# Shaping a minibinder against CutA

The target was CutA, a divalent-cation tolerance protein from Chromatiales.

Target sequence: MTIEQSTIALVITTLDDPRAADELSARLLADGLIACVNQVGPVRSSYHWQGELCHDEEYQLHMKTSLERIDDLKDAIERYHPYDCPEVVILSAESSQSYSEWVQQCVQAAQ

Starting binder, 89 residues: GEELEKRLRRILRILERISERIYKKYSKDPEKFDPSFVNLAHGQIMHYLEKIEKALDEKNYRRARFLIRKLIAFINKFLRRAAEREANQ

Here is the predicted structure of the unmutated complex.
């Protein structure tokens, strides 16, 4: 049963290599876990690592999927993402009904 | 200067050889190690190696040393993740 036909999941992860971002995107699309992905960047990331303030150039993947596929998507990212502790940020987002229906169709688990 | 750059480039060459050995070892059995896991990790290592070489070409030795430390940390974490997956099968 579709709980909210106009709601999708926006999932964000980050990598510092756009080629790796392309490869991860292709795998997640091929697995049917996301309907589409935008690669956004370069961005300037700031964080602490081993007690030092660090800056890096990174790229974000903005992935659209259904609420039903979030757990499968999180598992796939953990399995394939090159980082040990990758950023995985999940947002529920209202969308148009036609777009949410398209997303749902793209990521349906059953055949 | 020149002496520091020679030392850092020697370290870079060593890390390149280690990367080749890691890729060869973990690519041999795709049933034990998922090719996406191995290939994405290898790609990340190669990305670090490219950034280190660029930093050295630009004479930015502080950045080169920083990137070398990050690559070594990444390799150690990859080896731990790979060992955990080997223990599961």
């Amino acid at each position: 049963m579709t709980i909210e036909q106009s709601t999708i999941a926006l999932v964000i992860t980050t990598l510092d290599d756009p080629r790796a971002a392309d490869e991860l995107s292709a795998r997640l699309l091929a697995d049917g876990l996301i309907a589409c992905v935008n690669q956004v960047g370069p961005v300037r990331s700031s964080y602490h690592w081993q007690g030092e303030l660090c800056h890096d150039e990174e790229y974000q993947l903005h992935m659209k999927t259904s609420l039903e596929r979030i757990d499968d998507l999180k598992d796939a990212i953990e399995r394939y993402h090159p980082y040990d502790c990758p950023e995985v940020v999940i947002l529920s987002a209202e969308s148009s009904q036609s777009y949410s229906e398209w997303v749902q169709q793209c990521v349906q688990a059953a055949q | 200067g020149e002496e520091l750059e020679k030392r850092l480039r020697r370290i870079l060459r060593i890390l390149e050889r280690i990367s080749e050995r890691i890729y060869k070892k973990y690519s041999k059995d795709p049933e034990k190690f998922d090719p996406s896991f191995v290939n994405l990790a290898h790609g990340q290592i190669m990305h670090y190696l490219e950034k280190i070489e660029k930093a050295l070409d630009e004479k930015n030795y502080r950045r080169a040393r920083f990137l070398i430390r990050k690559l070594i940390a990444f390799i150690n974490k990859f080896l731990r993740r790979a060992a955990e997956r080997e223990a599961n099968q």

The binder began with two helices against CutA. Helix 2 lay across the target's D16, A20, E23 and Y80, while helix 3 ran from the target's strand residue W49 to the loop holding P82 and D84. All structures and outcomes here were computed, with each change's effect inferred from a predicted interface rather than measured.

Each design was built on the best so far, called the parent. Changed residues are always the binder's, and the partners they touch are CutA's.

1. F66V shrank a helix 3 phenylalanine that rested on W49 and C54. Bearing this substitution, the binder was predicted to bind about as strongly as before, so the parent stayed. Valine touched E52 instead, and new salt bridges from the binder's R62 and R63 may have offset the lost aromatic packing.

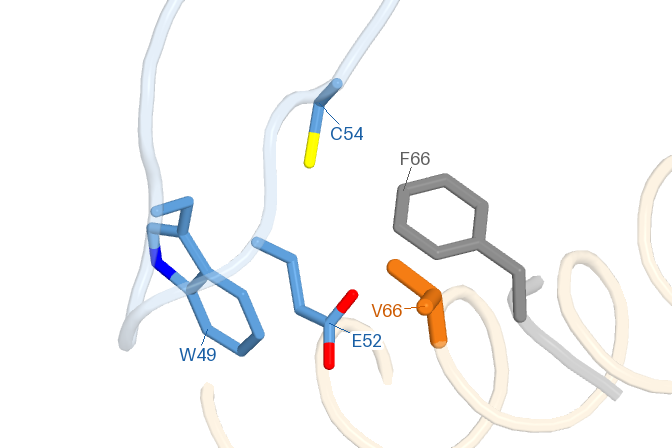
F66V beside the target's W49, E52 and C54, with the old side chain gray, the new one orange and target residues blue. Only one of the repeated predictions is pictured each time, with dashes for its possible hydrogen bonds; a bond that most other predictions lack is treated as absent in the text.

2. G43Y replaced a helix 2 glycine that only grazed D17. This variant was predicted to bind better and became the parent. Tyrosine lay against R19, A20 and E23, probably covering surface that glycine, with no side chain, had left bare.

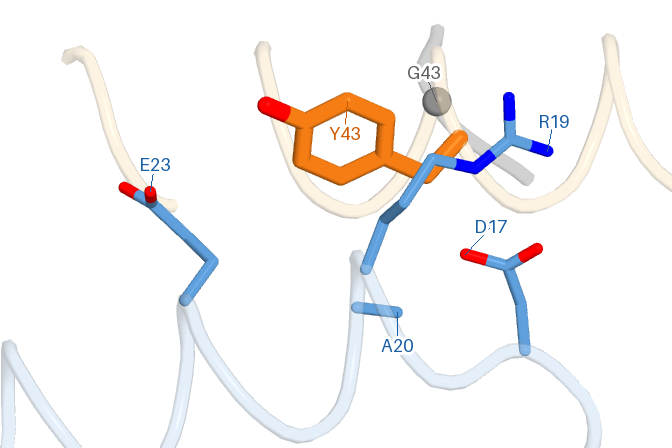
G43Y with the target's D17, R19, A20 and E23.

3. L40I altered a helix 2 leucine nestled among A20, E23, L24, Y80 and P82. Predicted binding improved, and the change was kept. Isoleucine held all those contacts except A20, while the binder's D34 and F37 picked up Y80. Its different branching may have seated the helix better on this largely nonpolar patch.

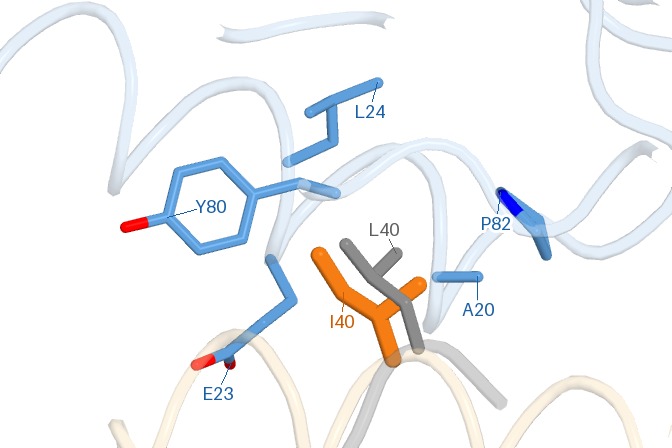
L40I with the target's A20, E23, L24, Y80 and P82.

4. R85K swapped a helix 3 arginine that hydrogen-bonded to the backbone of R79. The model left the binder about as potent as the parent, which stayed. Lysine made no lasting contact, suggesting that the hydrogen bond had mattered little.

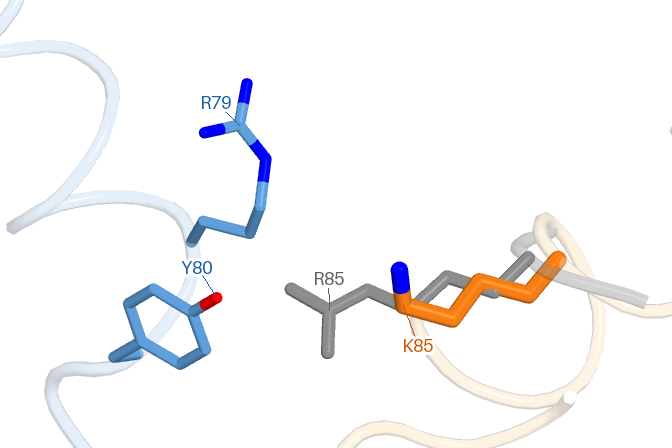
R85K near the target's R79 and Y80.

5. M46E and R85D replaced a helix 2 methionine that brushed R19 and that same arginine, bonded to R79's backbone. Predicted recognition of CutA improved, and both changes carried forward. E46 still only brushed R19 and D85 had no steady partner, so direct contacts did not explain the gain. Acids near two target arginines may have improved the charge match.

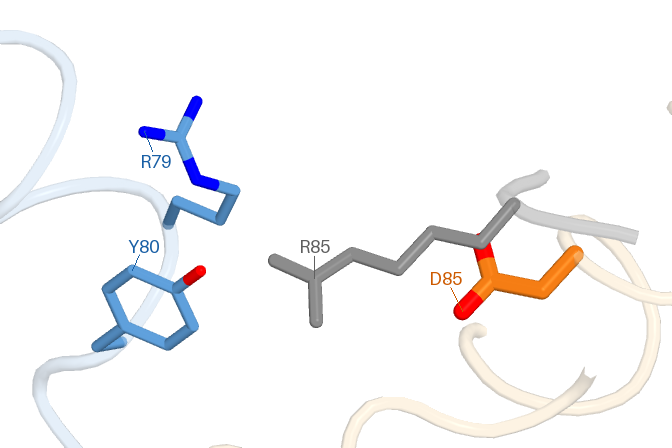
R85D near the target's R79 and Y80.

6. F37I, H47F and F74R came together. On helix 2, F37 had touched Y80 and H47 had hydrogen-bonded to D16 and D17; on helix 3, F74 had rested on P82. The variant was a stronger predicted binder and became the parent. I37 reached R79 and Y80, F47 lay against D16 and D17, and R74 formed a salt bridge with D16 while touching P82 and Y83. The binder's E46 also paired with R19. A positive charge plausibly suited the acidic loop, but no single change could take the credit.

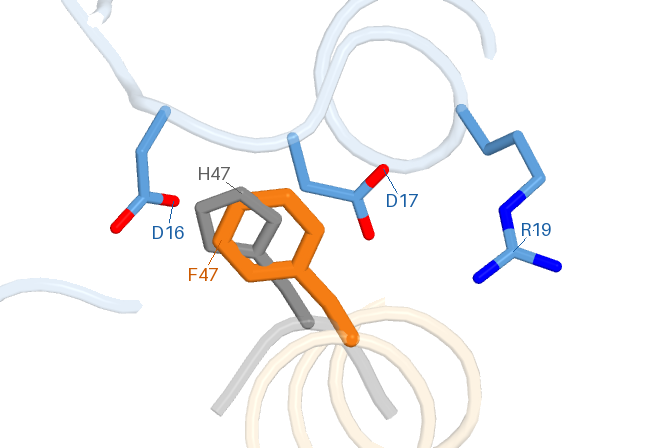
H47F with the target's D16, D17 and R19.

7. Q44Y, K70F and R81Y introduced three aromatic rings. Q44, on helix 2, had hydrogen-bonded to D16 and touched P82. On helix 3, K70 had engaged Y47, W49 and D56, and R81 had leaned on R79. With these substitutions, the binder was predicted to bind far less strongly, and the parent stayed. Y44 kept the hydrogen bond and added packing, but F70 lost lysine's bonds to Y47 and D56, and Y81 hardly reached R79. The binder's R74 also let go of D16 and P82. Crowding and lost polar bonds could both have contributed.

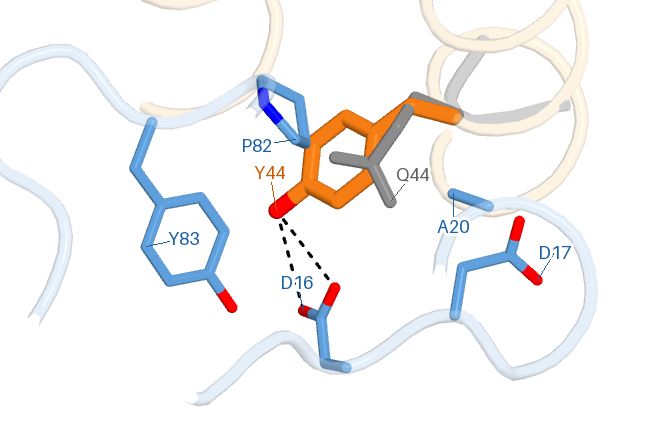
Q44Y with the target's D16, D17, A20, P82 and Y83.

8. Y43V shortened the tyrosine lying on R19, A20 and E23. The variant was predicted to bind worse and was dropped. Valine reached only R19 and A20, and the binder's E46 lost its salt bridge to R19. Together with design 2, this suggested that the spot favored a large side chain.

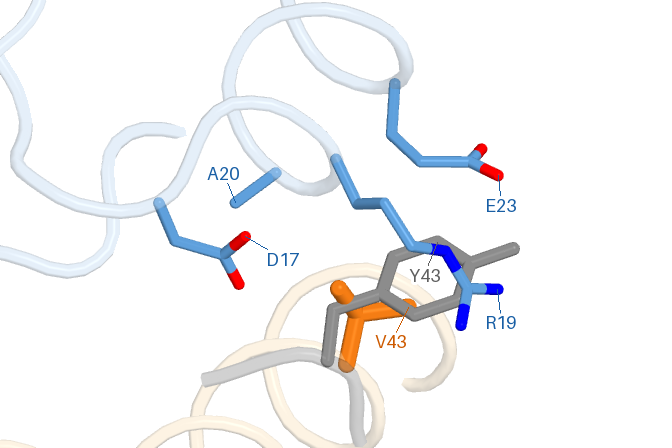
Y43V with the target's D17, R19, A20 and E23.

9. F66V was tried on the current parent, where phenylalanine still rested on W49 and C54. Predicted binding improved, and the change was kept. Valine touched E52, just as in design 1, so its contacts did not explain the different result. The intervening changes may have altered its effect.

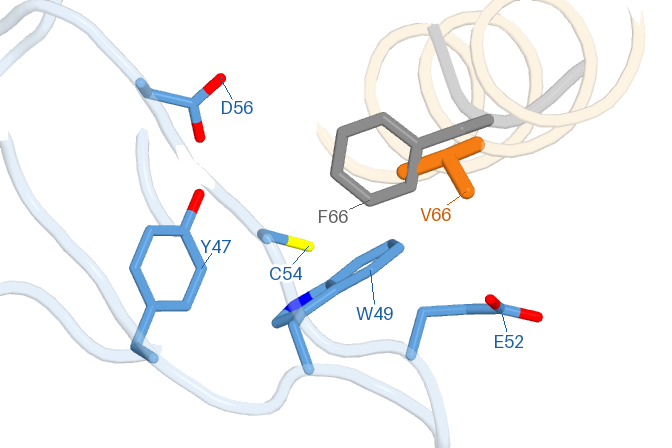
F66V with the target's Y47, W49, E52, C54 and D56.

10. R81N replaced an arginine that formed a salt bridge with E78 but also pressed against the like-charged R79. The modelled binder was about as potent as the parent, which stayed. Asparagine hydrogen-bonded to R79's backbone. Losing an attraction and a repulsion together may have roughly balanced out.

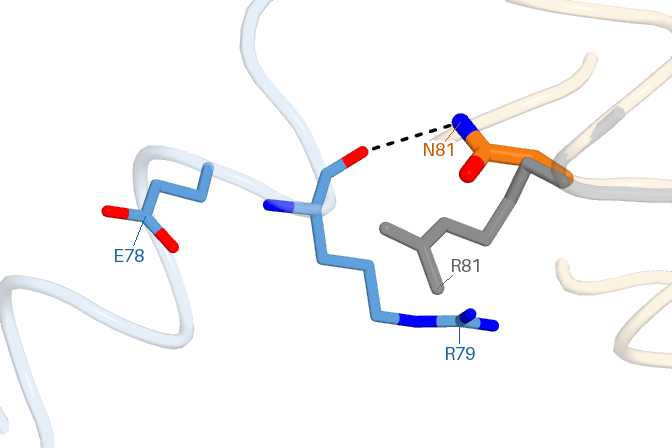
R81N with the target's E78 and R79.

11. Q44H changed the glutamine that hydrogen-bonded to D16 and touched P82. Predicted recognition was poorer than in the parent, so the change was discarded. Histidine kept P82 but bonded to D17 instead, and the binder's N39 and D34 lost their links to E23 and R79. A rigid ring may have fitted less well than a flexible chain.

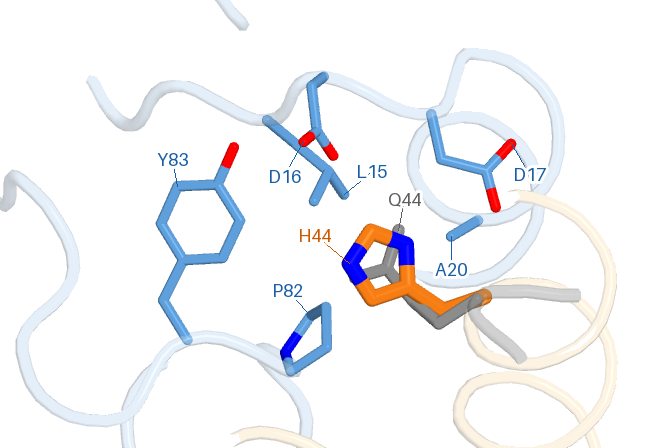
Q44H with the target's L15, D16, D17, A20, P82 and Y83.

12. R74K altered the arginine that now lay on P82 and Y83, without its earlier D16 salt bridge. The variant was a weaker predicted binder and was not kept. Lysine preserved the charge but scarcely reached either residue, suggesting that arginine's length and flat tip mattered.

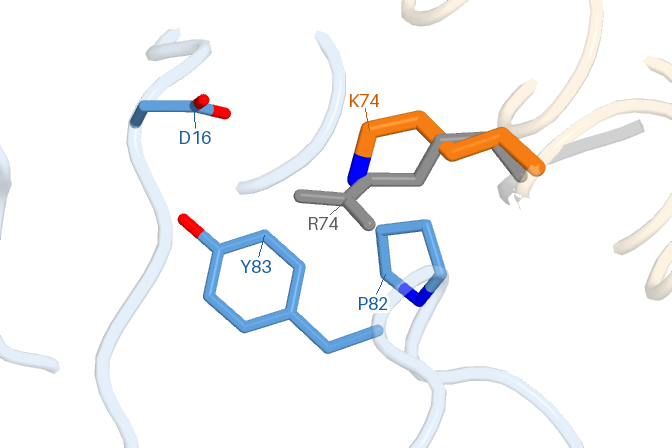
R74K with the target's D16, P82 and Y83.

13. Q44E and R69K replaced the glutamine contacting D16 and P82, and a helix 3 arginine engaging W49, Q50's backbone and E52. Bearing both, the binder had roughly unchanged predicted strength, and the parent stayed. E44 touched A20 and P82 but put its negative charge near D16 and D17, while K69 kept only W49. The contacts did not explain this tolerance, though it suggested that the lost polar bonds were not essential.

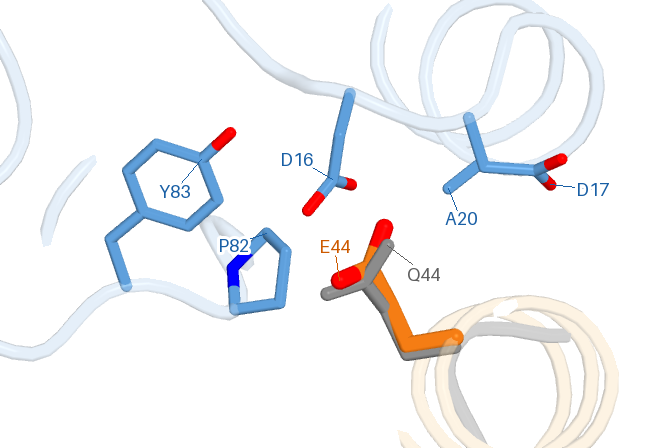
Q44E with the target's D16, D17, A20, P82 and Y83.

14. I37S, Y43L and F47L shrank three helix 2 residues, which had touched R79 and Y80, R19, and D16 and D17, respectively. The variant was predicted to bind worse and was dropped. Both leucines kept those partners, but serine only grazed Y80, and the binder's nearby D34 and S36 lost contacts too. Loosening around Y80 was a plausible cause, though the smaller leucines may have contributed.

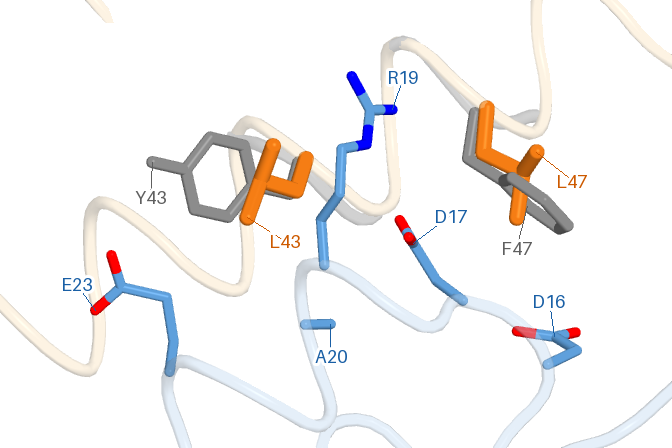
Y43L and F47L with the target's D16, D17, R19, A20 and E23.

15. K77R replaced a helix 3 lysine that hydrogen-bonded to the backbones of E78, H81 and Y83. Predicted binding was essentially preserved, and the parent stayed. Arginine kept those bonds, adding packing and salt bridges to E78 and D84. The extras brought no clear gain, perhaps because lysine already satisfied the backbone oxygens.

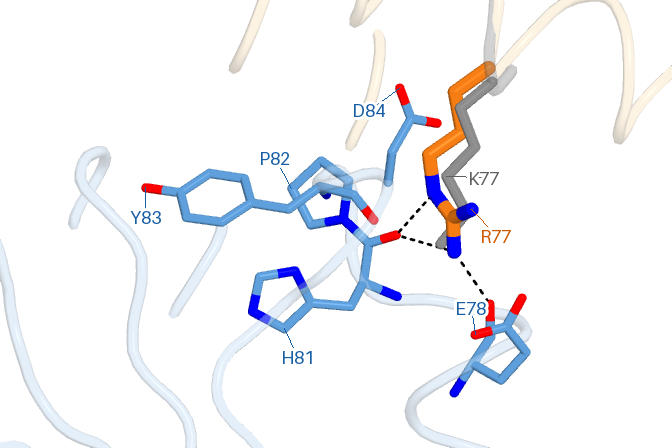
K77R with the target's E78, H81, P82, Y83 and D84.

16. I37M, R74L and K77R were combined. I37 had touched R79 and Y80, R74 had covered P82 and Y83, and K77 had held its three backbone partners. The model made the binder far less potent, and the parent stayed. M37 kept only Y80 and L74 only P82, while R77 behaved much as before. The binder's D34 and E46 also lost salt bridges. Since K77R alone was neutral, suspicion fell on the other two changes or on the combination.

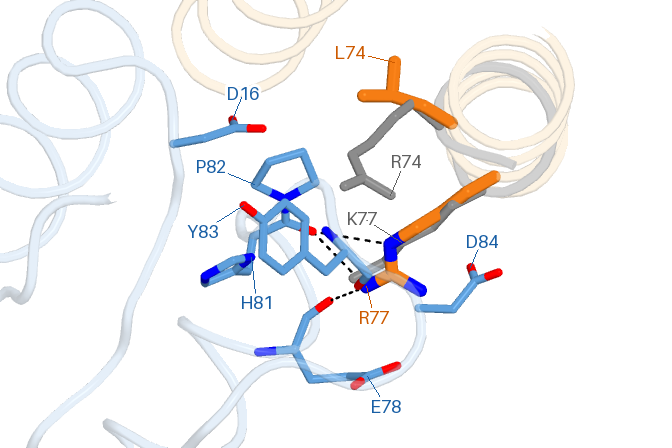
K77R and R74L with the target's D16, E78, H81, P82, Y83 and D84.

The best overall was design 9, carrying F37I, L40I, G43Y, M46E, H47F, F66V, F74R and R85D. It was predicted to bind far better than the starting design, with a confidently modelled interface.

Final sequence: GEELEKRLRRILRILERISERIYKKYSKDPEKFDPSIVNIAHYQIEFYLEKIEKALDEKNYRRARVLIRKLIARINKFLRRAAEDEANQ

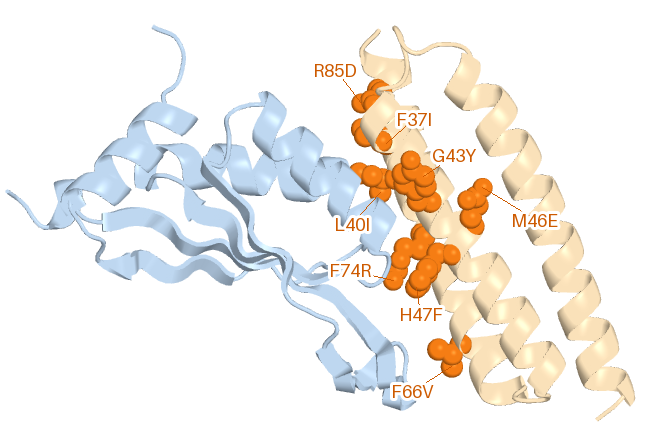
The whole final complex, with the target pale blue, the binder pale orange and side chains that differ from the start as orange spheres.

## What CutA wants from a binder

On helix 2, the predictions favored isoleucine at 40 against the target's L24, Y80 and P82, a large tyrosine at 43 over R19, and a flexible glutamine at 44 beside D16. I37 on Y80 and F47 on the acidic loop completed this face, though neither was tested alone.

On helix 3, they favored arginine at 74 against the target's P82 and Y83, and accepted lysine or arginine at 77 to bond with the backbone. The binder's K70 joined Y47, W49 and D56, while valine at 66 helped only in the later parent. The binder's acidic D34, E46 and D85 ended up paired with the target's R27, R19 and R79.

The predictions argued against shrinking the binder's 43 or 74 and against rings at 44. Designs that replaced I37 or K70 also fared worse, though always alongside other changes. Extra contacts alone did not guarantee better predicted binding, and keeping a charge did not make up for losing the shape that carried it.